A binder for this site on a bacterial SCP2 sterol-binding domain-containing protein must meet two kinds of chemistry at once. It has to cover a greasy, methionine-rich helical patch while accommodating an acidic rim, whose carboxylates need water or polar partners.

Target sequence: MSEVSELFDQMASRFDADEWGGTEATMEFNITGDDGGTWTAHIEDGSLRVEEGPAEEPTMSLTCSAEDFVKIANGELNGVNAFMMGKLKIDGEMSLAMKLQTLLS

Starting minibinder, 74 residues: SEELERELEELEREYDAVWRSKRALARLLKDRGGEMSERARRAIESQIEMLKAEADSLAYQVFGVAYRILEEAQ

Predicted starting complex, target first:
């Protein structure tokens, strides 16, 4: 099991139903490089479900390298800084992107 | 600052409007593209590319303001 895969398995422990209550999201994560892959997080009715694979109609998508994804999760790289440095590609609803930090780190 | 936070919210709303317009056109192309002339499809694709460029510019502005807010919090 890769380090990236473990982070997605652990995403539920970071999930806050109060913060995400009333929010519906389909967030696709495209992680490049060795140990990369594609995951989709579904948020609905204050619940989170993460699965491997792409989303058909994501409301937000994120692309970054496995190395950078791990650094963000470890607090070694701030997500806003990563975007400004060109290490993150983000498409979709910006309110979802801004809230995403709490799920990743 | 309250001023930067208001600016962030305005940019986020502007970004979301552009992104939603782009998504609606992409959905239209997916759902009805086979019923359109080649000229109509190209026009929609061109509009999608324009909206994508606008959204990318707004995303840079959103994150730029977010960065300044983080600097203030130090």
């Amino acid at each position: 099991m890769s380090e990236v895969s473990e982070l997605f398995d652990q995403m539920a422990s970071r999930f806050d139903a109060d913060e995400w209550g009333g929010t519906e999201a389909t967030m696709e994560f495209n992680i490049t490089g060795d140990d990369g892959g594609t995951w989709t997080a579904h948020i609905e009715d204050g619940s989170l479900r993460v699965e491997e694979g792409p989303a058909e109609e994501p409301t937000m998508s994120l692309t970054c390298s496995a190395e950078d994804f791990v650094k963000i999760a470890n607090g070694e790289l701030n997500g806003v800084n990563a975007f400004m440095m060109g290490k993150l590609k983000i498409d979709g609803e910006m309110s979802l992107a801004m809230k995403l930090q709490t799920l990743l780190s | 600052s309250e001023e930067l936070e208001r600016e962030l919210e305005e940019l986020e709303r502007e970004y979301d409007a552009v992104w939603r317009s782009k998504r609606a056109l992409a959905r239209l192309l997916k759902d009805r593209g086979g019923e359109m002339s080649e000229r109509a499809r190209r026009a929609i694709e061109s509009q999608i590319e324009m909206l994508k460029a606008e959204a990318d510019s707004l995303a840079y502005q959103v994150f730029g303001v977010a960065y300044r807010i983080l600097e203030e919090a130090q």

All effects on binding are estimated from modeled structures, and none has been tested by experiment.

Binder helix 1 runs along the target's acidic E57, D91 and E93, while helix 2 covers the patch around target V80, F83, M94 and M98. Each design makes replacements in the template, the best binder so far, and is compared with it.

What does E12→W do in helix 1?

Prediction: The design binds more weakly in the model. E12 rests against target M94, whereas the tryptophan version finds no reliable pose. The indole may be too bulky here.

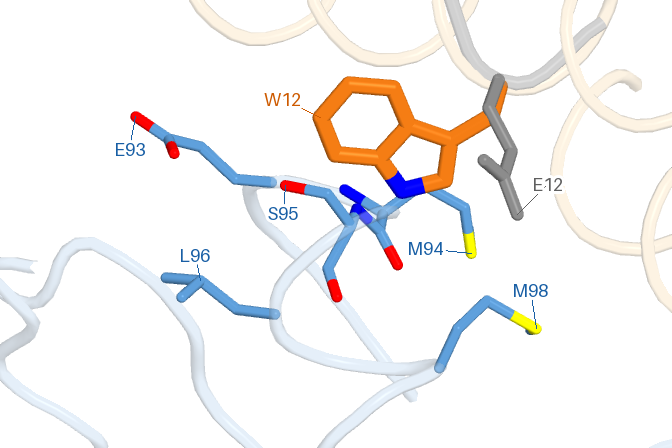
E12→W overlaid on the template's pose, with the old side chain gray, the new one orange and target residues, including M94, S95 and M98, blue. Only one of the repeated predictions is pictured each time, with dashes for its possible hydrogen bonds; the text goes by what most predictions agree on, which may be fewer bonds.

How does E12→K fare?

Prediction: It underperforms badly in silico. Packing on target M94 gives way to an uncertain placement, suggesting that a long, positive side chain does not suit this spot despite the acidic rim.

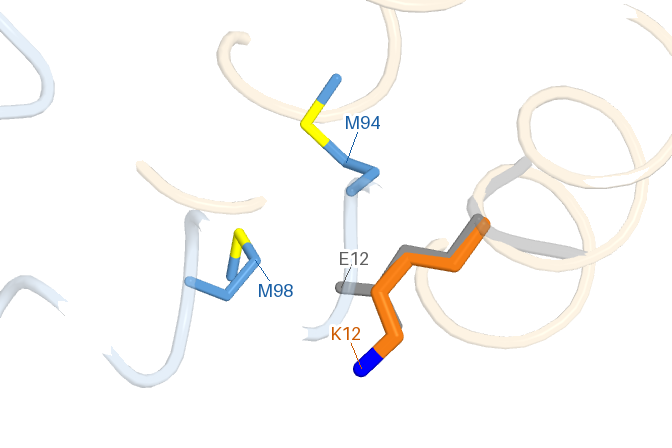
E12→K beside target M94 and M98.

What follows from K22→G/R23→E in helix 1?

Prediction: Much weaker binding is expected. In the template, K22 and R23 form salt bridges with target D91 and E57, respectively; the new design has no dependable pose. Lost charge pairing and a helix loosened by glycine could both contribute.

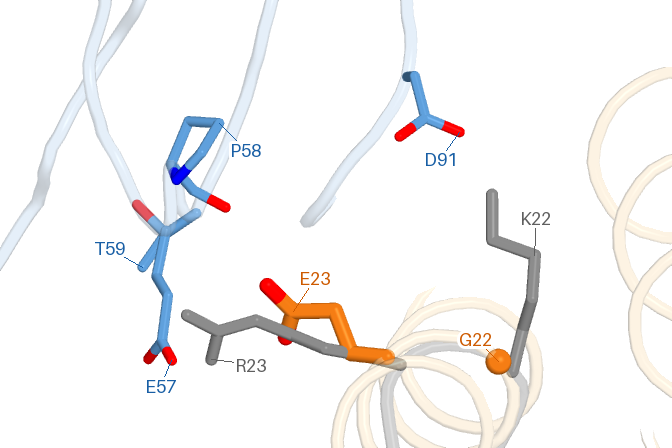
K22→G/R23→E overlaid on the template's pose near target E57 and D91.

What happens with E12→V?

Prediction: This design is predicted to bind more tightly and becomes the template. Valine keeps the contact with target M94 and adds S95. Binder D16 gains a hydrogen bond to S95, although W19 loses its bond to target D91 and Y60 its packing on target M84. A compact, uncharged side chain seems to fit better than glutamate, lysine or tryptophan.

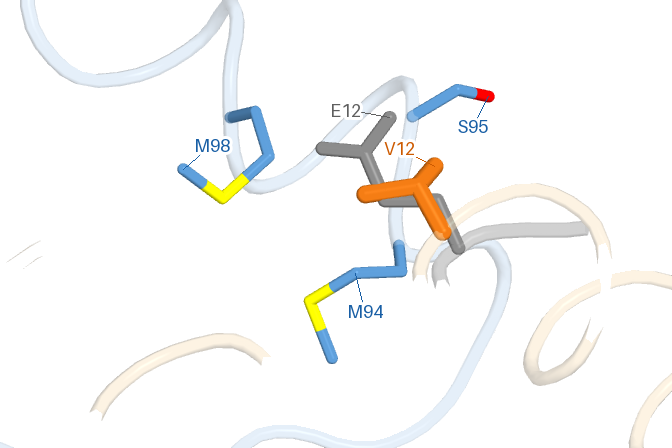
E12→V with target M94, S95 and M98.

What about D16→E/L70→F, one replacement in each helix?

Prediction: Computed binding is far weaker, with no trustworthy pose. Template D16 hydrogen-bonds to the backbone of target M94 and S95, and L70 touches target V80. Glutamate's extra carbon may spoil that bonding geometry, but phenylalanine could also be responsible.

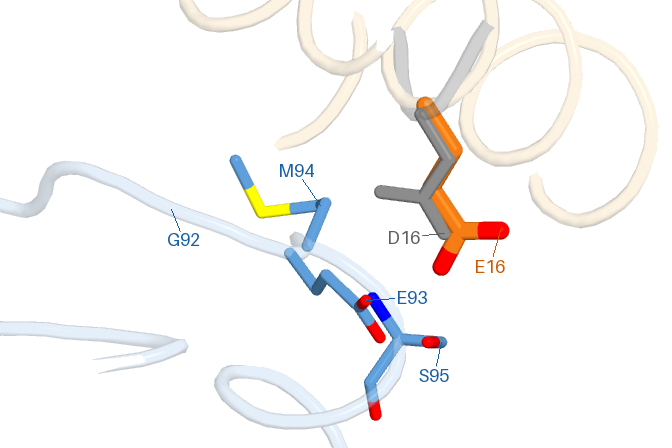
D16→E overlaid on the template's pose beside target G92 through S95.

How does R20→Y/L70→Q compare?

Prediction: It outperforms the template in silico, and both replacements are kept. In helix 1, Y20 trades a salt bridge with target E93 for a hydrogen bond and packing. In helix 2, Q70 retains leucine's contact with target V80 and hydrogen-bonds to N78. Binder W19 regains its bond to target D91, while Y15 loses one to G92. Either new side chain may help by combining packing with a polar tip.

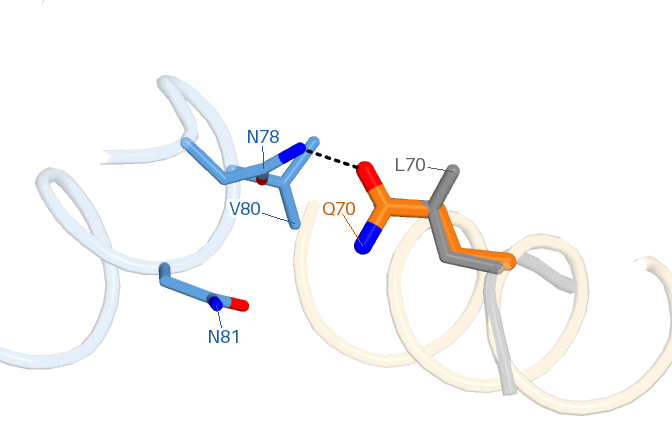
L70→Q with target N78, V80 and N81.

What comes of V12→I/D16→M?

Prediction: The pair is expected to bind much more weakly, and its placement is unresolved. Methionine cannot reproduce aspartate's hydrogen bonds to target M94 and S95, and isoleucine may crowd the spot where valine meets those residues.

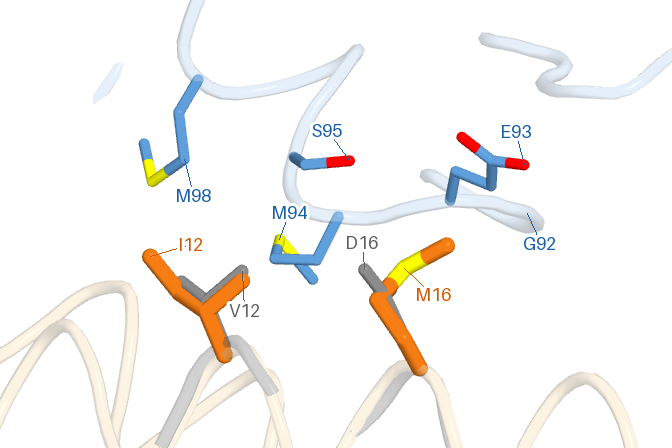
V12→I/D16→M overlaid on the template's pose near target E93, M94, S95 and M98.

What does G64→N/A66→V do in helix 2?

Prediction: It underperforms by a wide margin in silico. Position 64 still only grazes target M84, while V66 adds target M98 to alanine's contact with V80. However, binder Y67 loses its packing on target N81, and Q70 its bond to N78. Added bulk may displace this end of the helix.

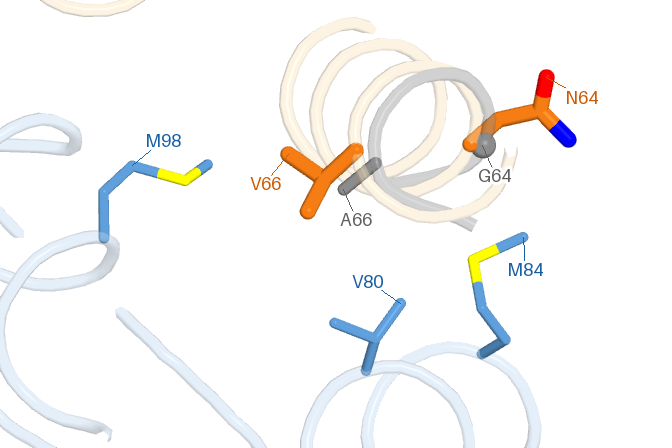
G64→N/A66→V with target V80, M84 and M98.

How does S21→K in helix 1 fare?

Prediction: Modeled binding is weaker. Neither residue makes a lasting contact with the target, so the contacts do not explain the result.

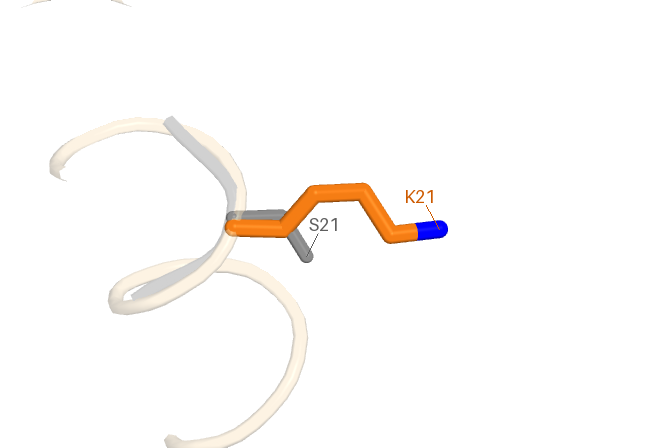
S21→K, with no target residue close enough to draw.

What is the effect of L8→K/D16→G in helix 1?

Prediction: Far weaker binding is predicted, without a settled pose. L8 lightly touches target M98, so lysine would bring charge near a greasy side chain. Glycine removes the carboxylate that bonds to target M94 and S95, and may also destabilize the helix.

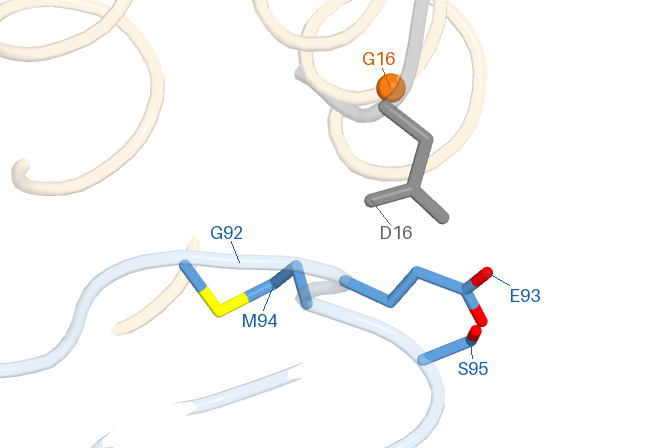
D16→G overlaid on the template's pose beside target G92 through S95.

Where does V12→Y/Y67→W lead?

Prediction: The design falls far behind in silico and docks differently. Position 12 moves from target M94 and S95 to V80, N81 and M84, while position 67 leaves target N81 for G92, E93 and M94. The larger rings may not fit the original arrangement.

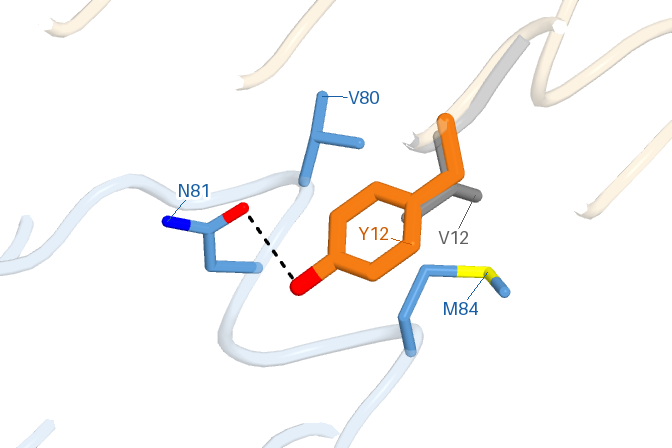
V12→Y with the two binders superimposed near target V80, N81 and M84.

What happens with W19→E/Y67→F?

Prediction: It is predicted to bind more weakly. W19 donates a hydrogen bond to target D91; glutamate bonds to the G92 backbone instead but puts a negative charge beside D91, a likely source of repulsion. Binder Y20 also loses its hold on target E93, and F67 only brushes target N81, where tyrosine packs.

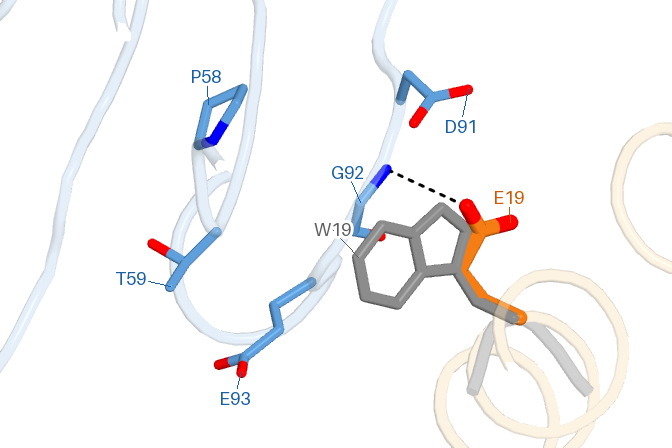
W19→E with target T59, D91, G92 and E93.

How does Y20→F/A59→L perform?

Prediction: It underperforms sharply in silico. F20 still lies against target E93 but lacks the hydroxyl that bonds to it. In helix 2, L59 turns light contact with target F83 and M94 into packing, yet binder V62, F63 and Y67 lose contact with target M94, M84 and N81, respectively. The missing bond, crowding by leucine, or both could be the cause.

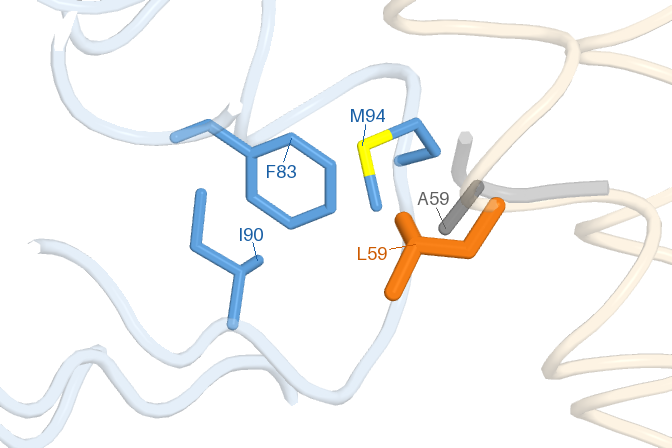
A59→L with target F83, I90 and M94.

What does K52→S do in helix 2?

Prediction: Weaker binding is expected. Neither side chain steadily touches the target. The salt bridge from binder K22 to target D91 disappears, but the contacts do not show why.

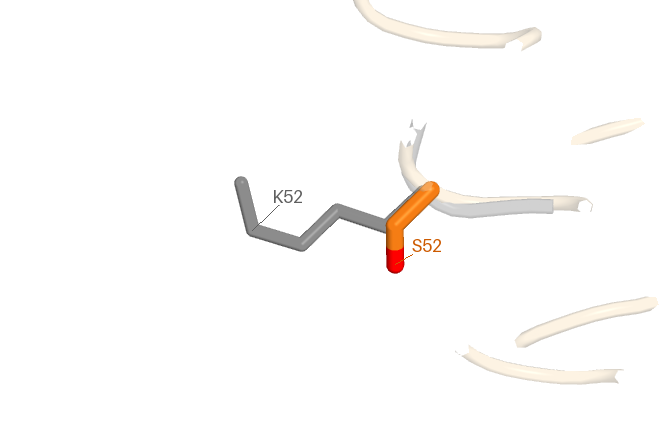
K52→S, with no target residue within drawing distance.

What about W19→E/F63→Y?

Prediction: Modeled binding is much weaker, and the pose changes. E19 has no stable contact where tryptophan meets target D91 and G92. Y63 stays on the hydrophobic patch, exchanging target M84 for A97. Burying its hydroxyl may be costly, though that effect is not isolated.

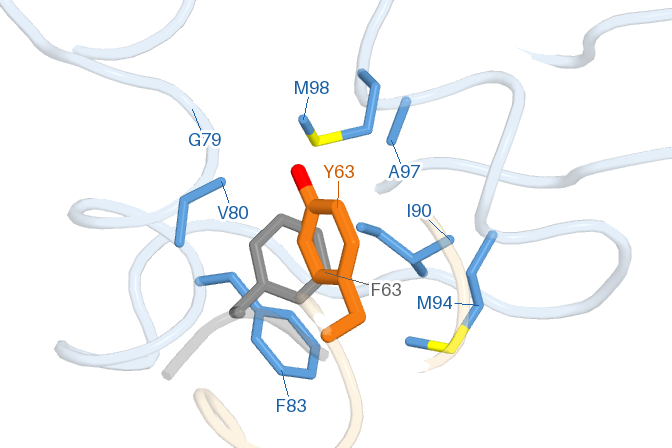
F63→Y among target V80, F83, I90, M94, A97 and M98.

What follows from Y60→N/F63→I in helix 2?

Prediction: The design underperforms heavily in silico, with no convincing pose. Template Y60 leans on target M84, and F63 nestles among target V80, F83, M84, I90, M94 and M98. Smaller, nonaromatic side chains probably cover this surface poorly.

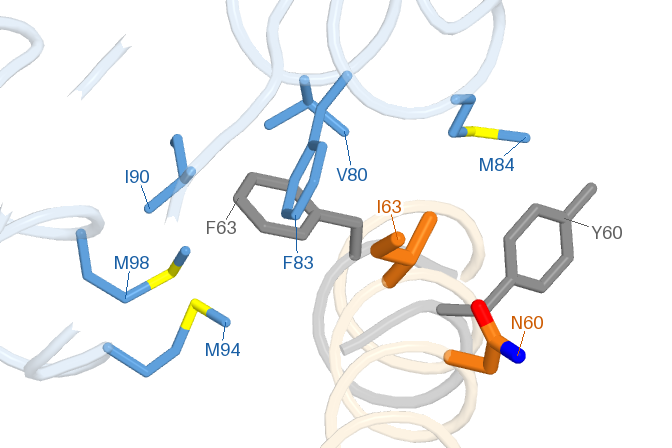
Y60→N/F63→I with target V80, F83, M84, I90, M94 and M98.

How does Y15→H/R41→K compare?

Prediction: It is predicted to bind much more tightly, and both replacements are kept. In helix 1, H15 rests on target M94 as tyrosine does, while position 41 in helix 2 has no steady target contact either way. Binder D16 comes close to the like-charged target E93, and F63 loses contact with target M84. These contacts do not explain the gain, and neither replacement can be credited alone.

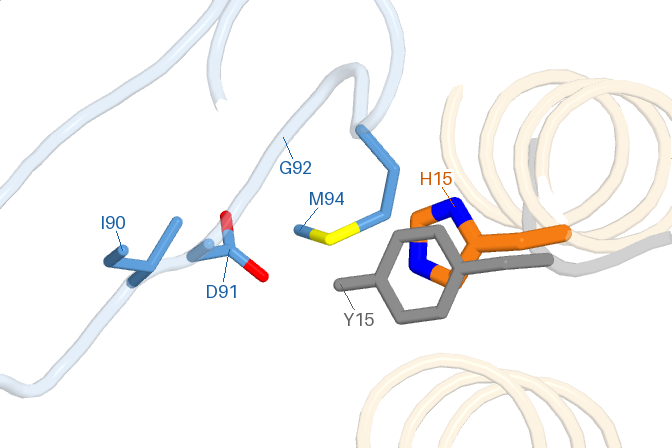
Y15→H with target I90, D91, G92 and M94.

The best design overall carries E12→V/Y15→H/R20→Y/R41→K/L70→Q. It far outperforms the start in silico, and its interface is modeled with confidence.

Final sequence: SEELERELEELVREHDAVWYSKRALARLLKDRGGEMSERAKRAIESQIEMLKAEADSLAYQVFGVAYRIQEEAQ

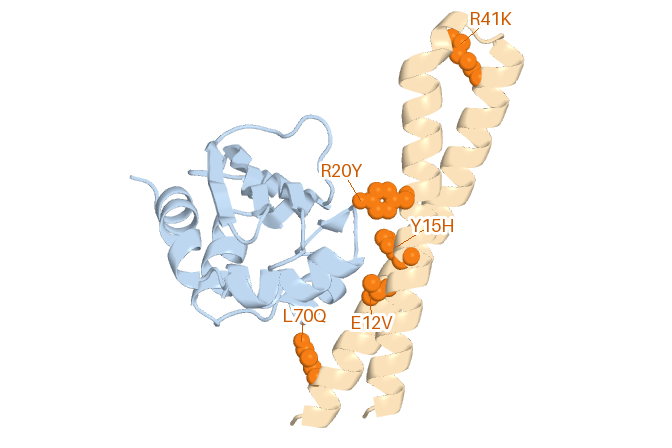
The final complex, with the target pale blue, the binder pale orange and side chains that differ from the start as orange spheres.

The predictions favor a closely fitted hydrophobic center. Binder F63 supplies an aromatic ring against target V80, F83, I90, M94 and M98, supported by L8, Y60, V62 and Y67. Position 12 does best with compact valine, and the best design has histidine at 15 against target M94 and small alanines at 59 and 66.

Around that center, the predictions favor matched polar partners: aspartate at 16 for the backbone of target M94 and S95, tryptophan at 19 and lysine at 22 for D91, tyrosine at 20 for E93, arginines at 23 and 27 for the P58 backbone and E57, and glutamine at 70 for N78 and N81. They argue against large or positive side chains at 12. With less certainty, because the replacements come in pairs, they also disfavor replacing D16 or F63, placing acids at 19 or 23, and adding bulk at 59, 64 or 66.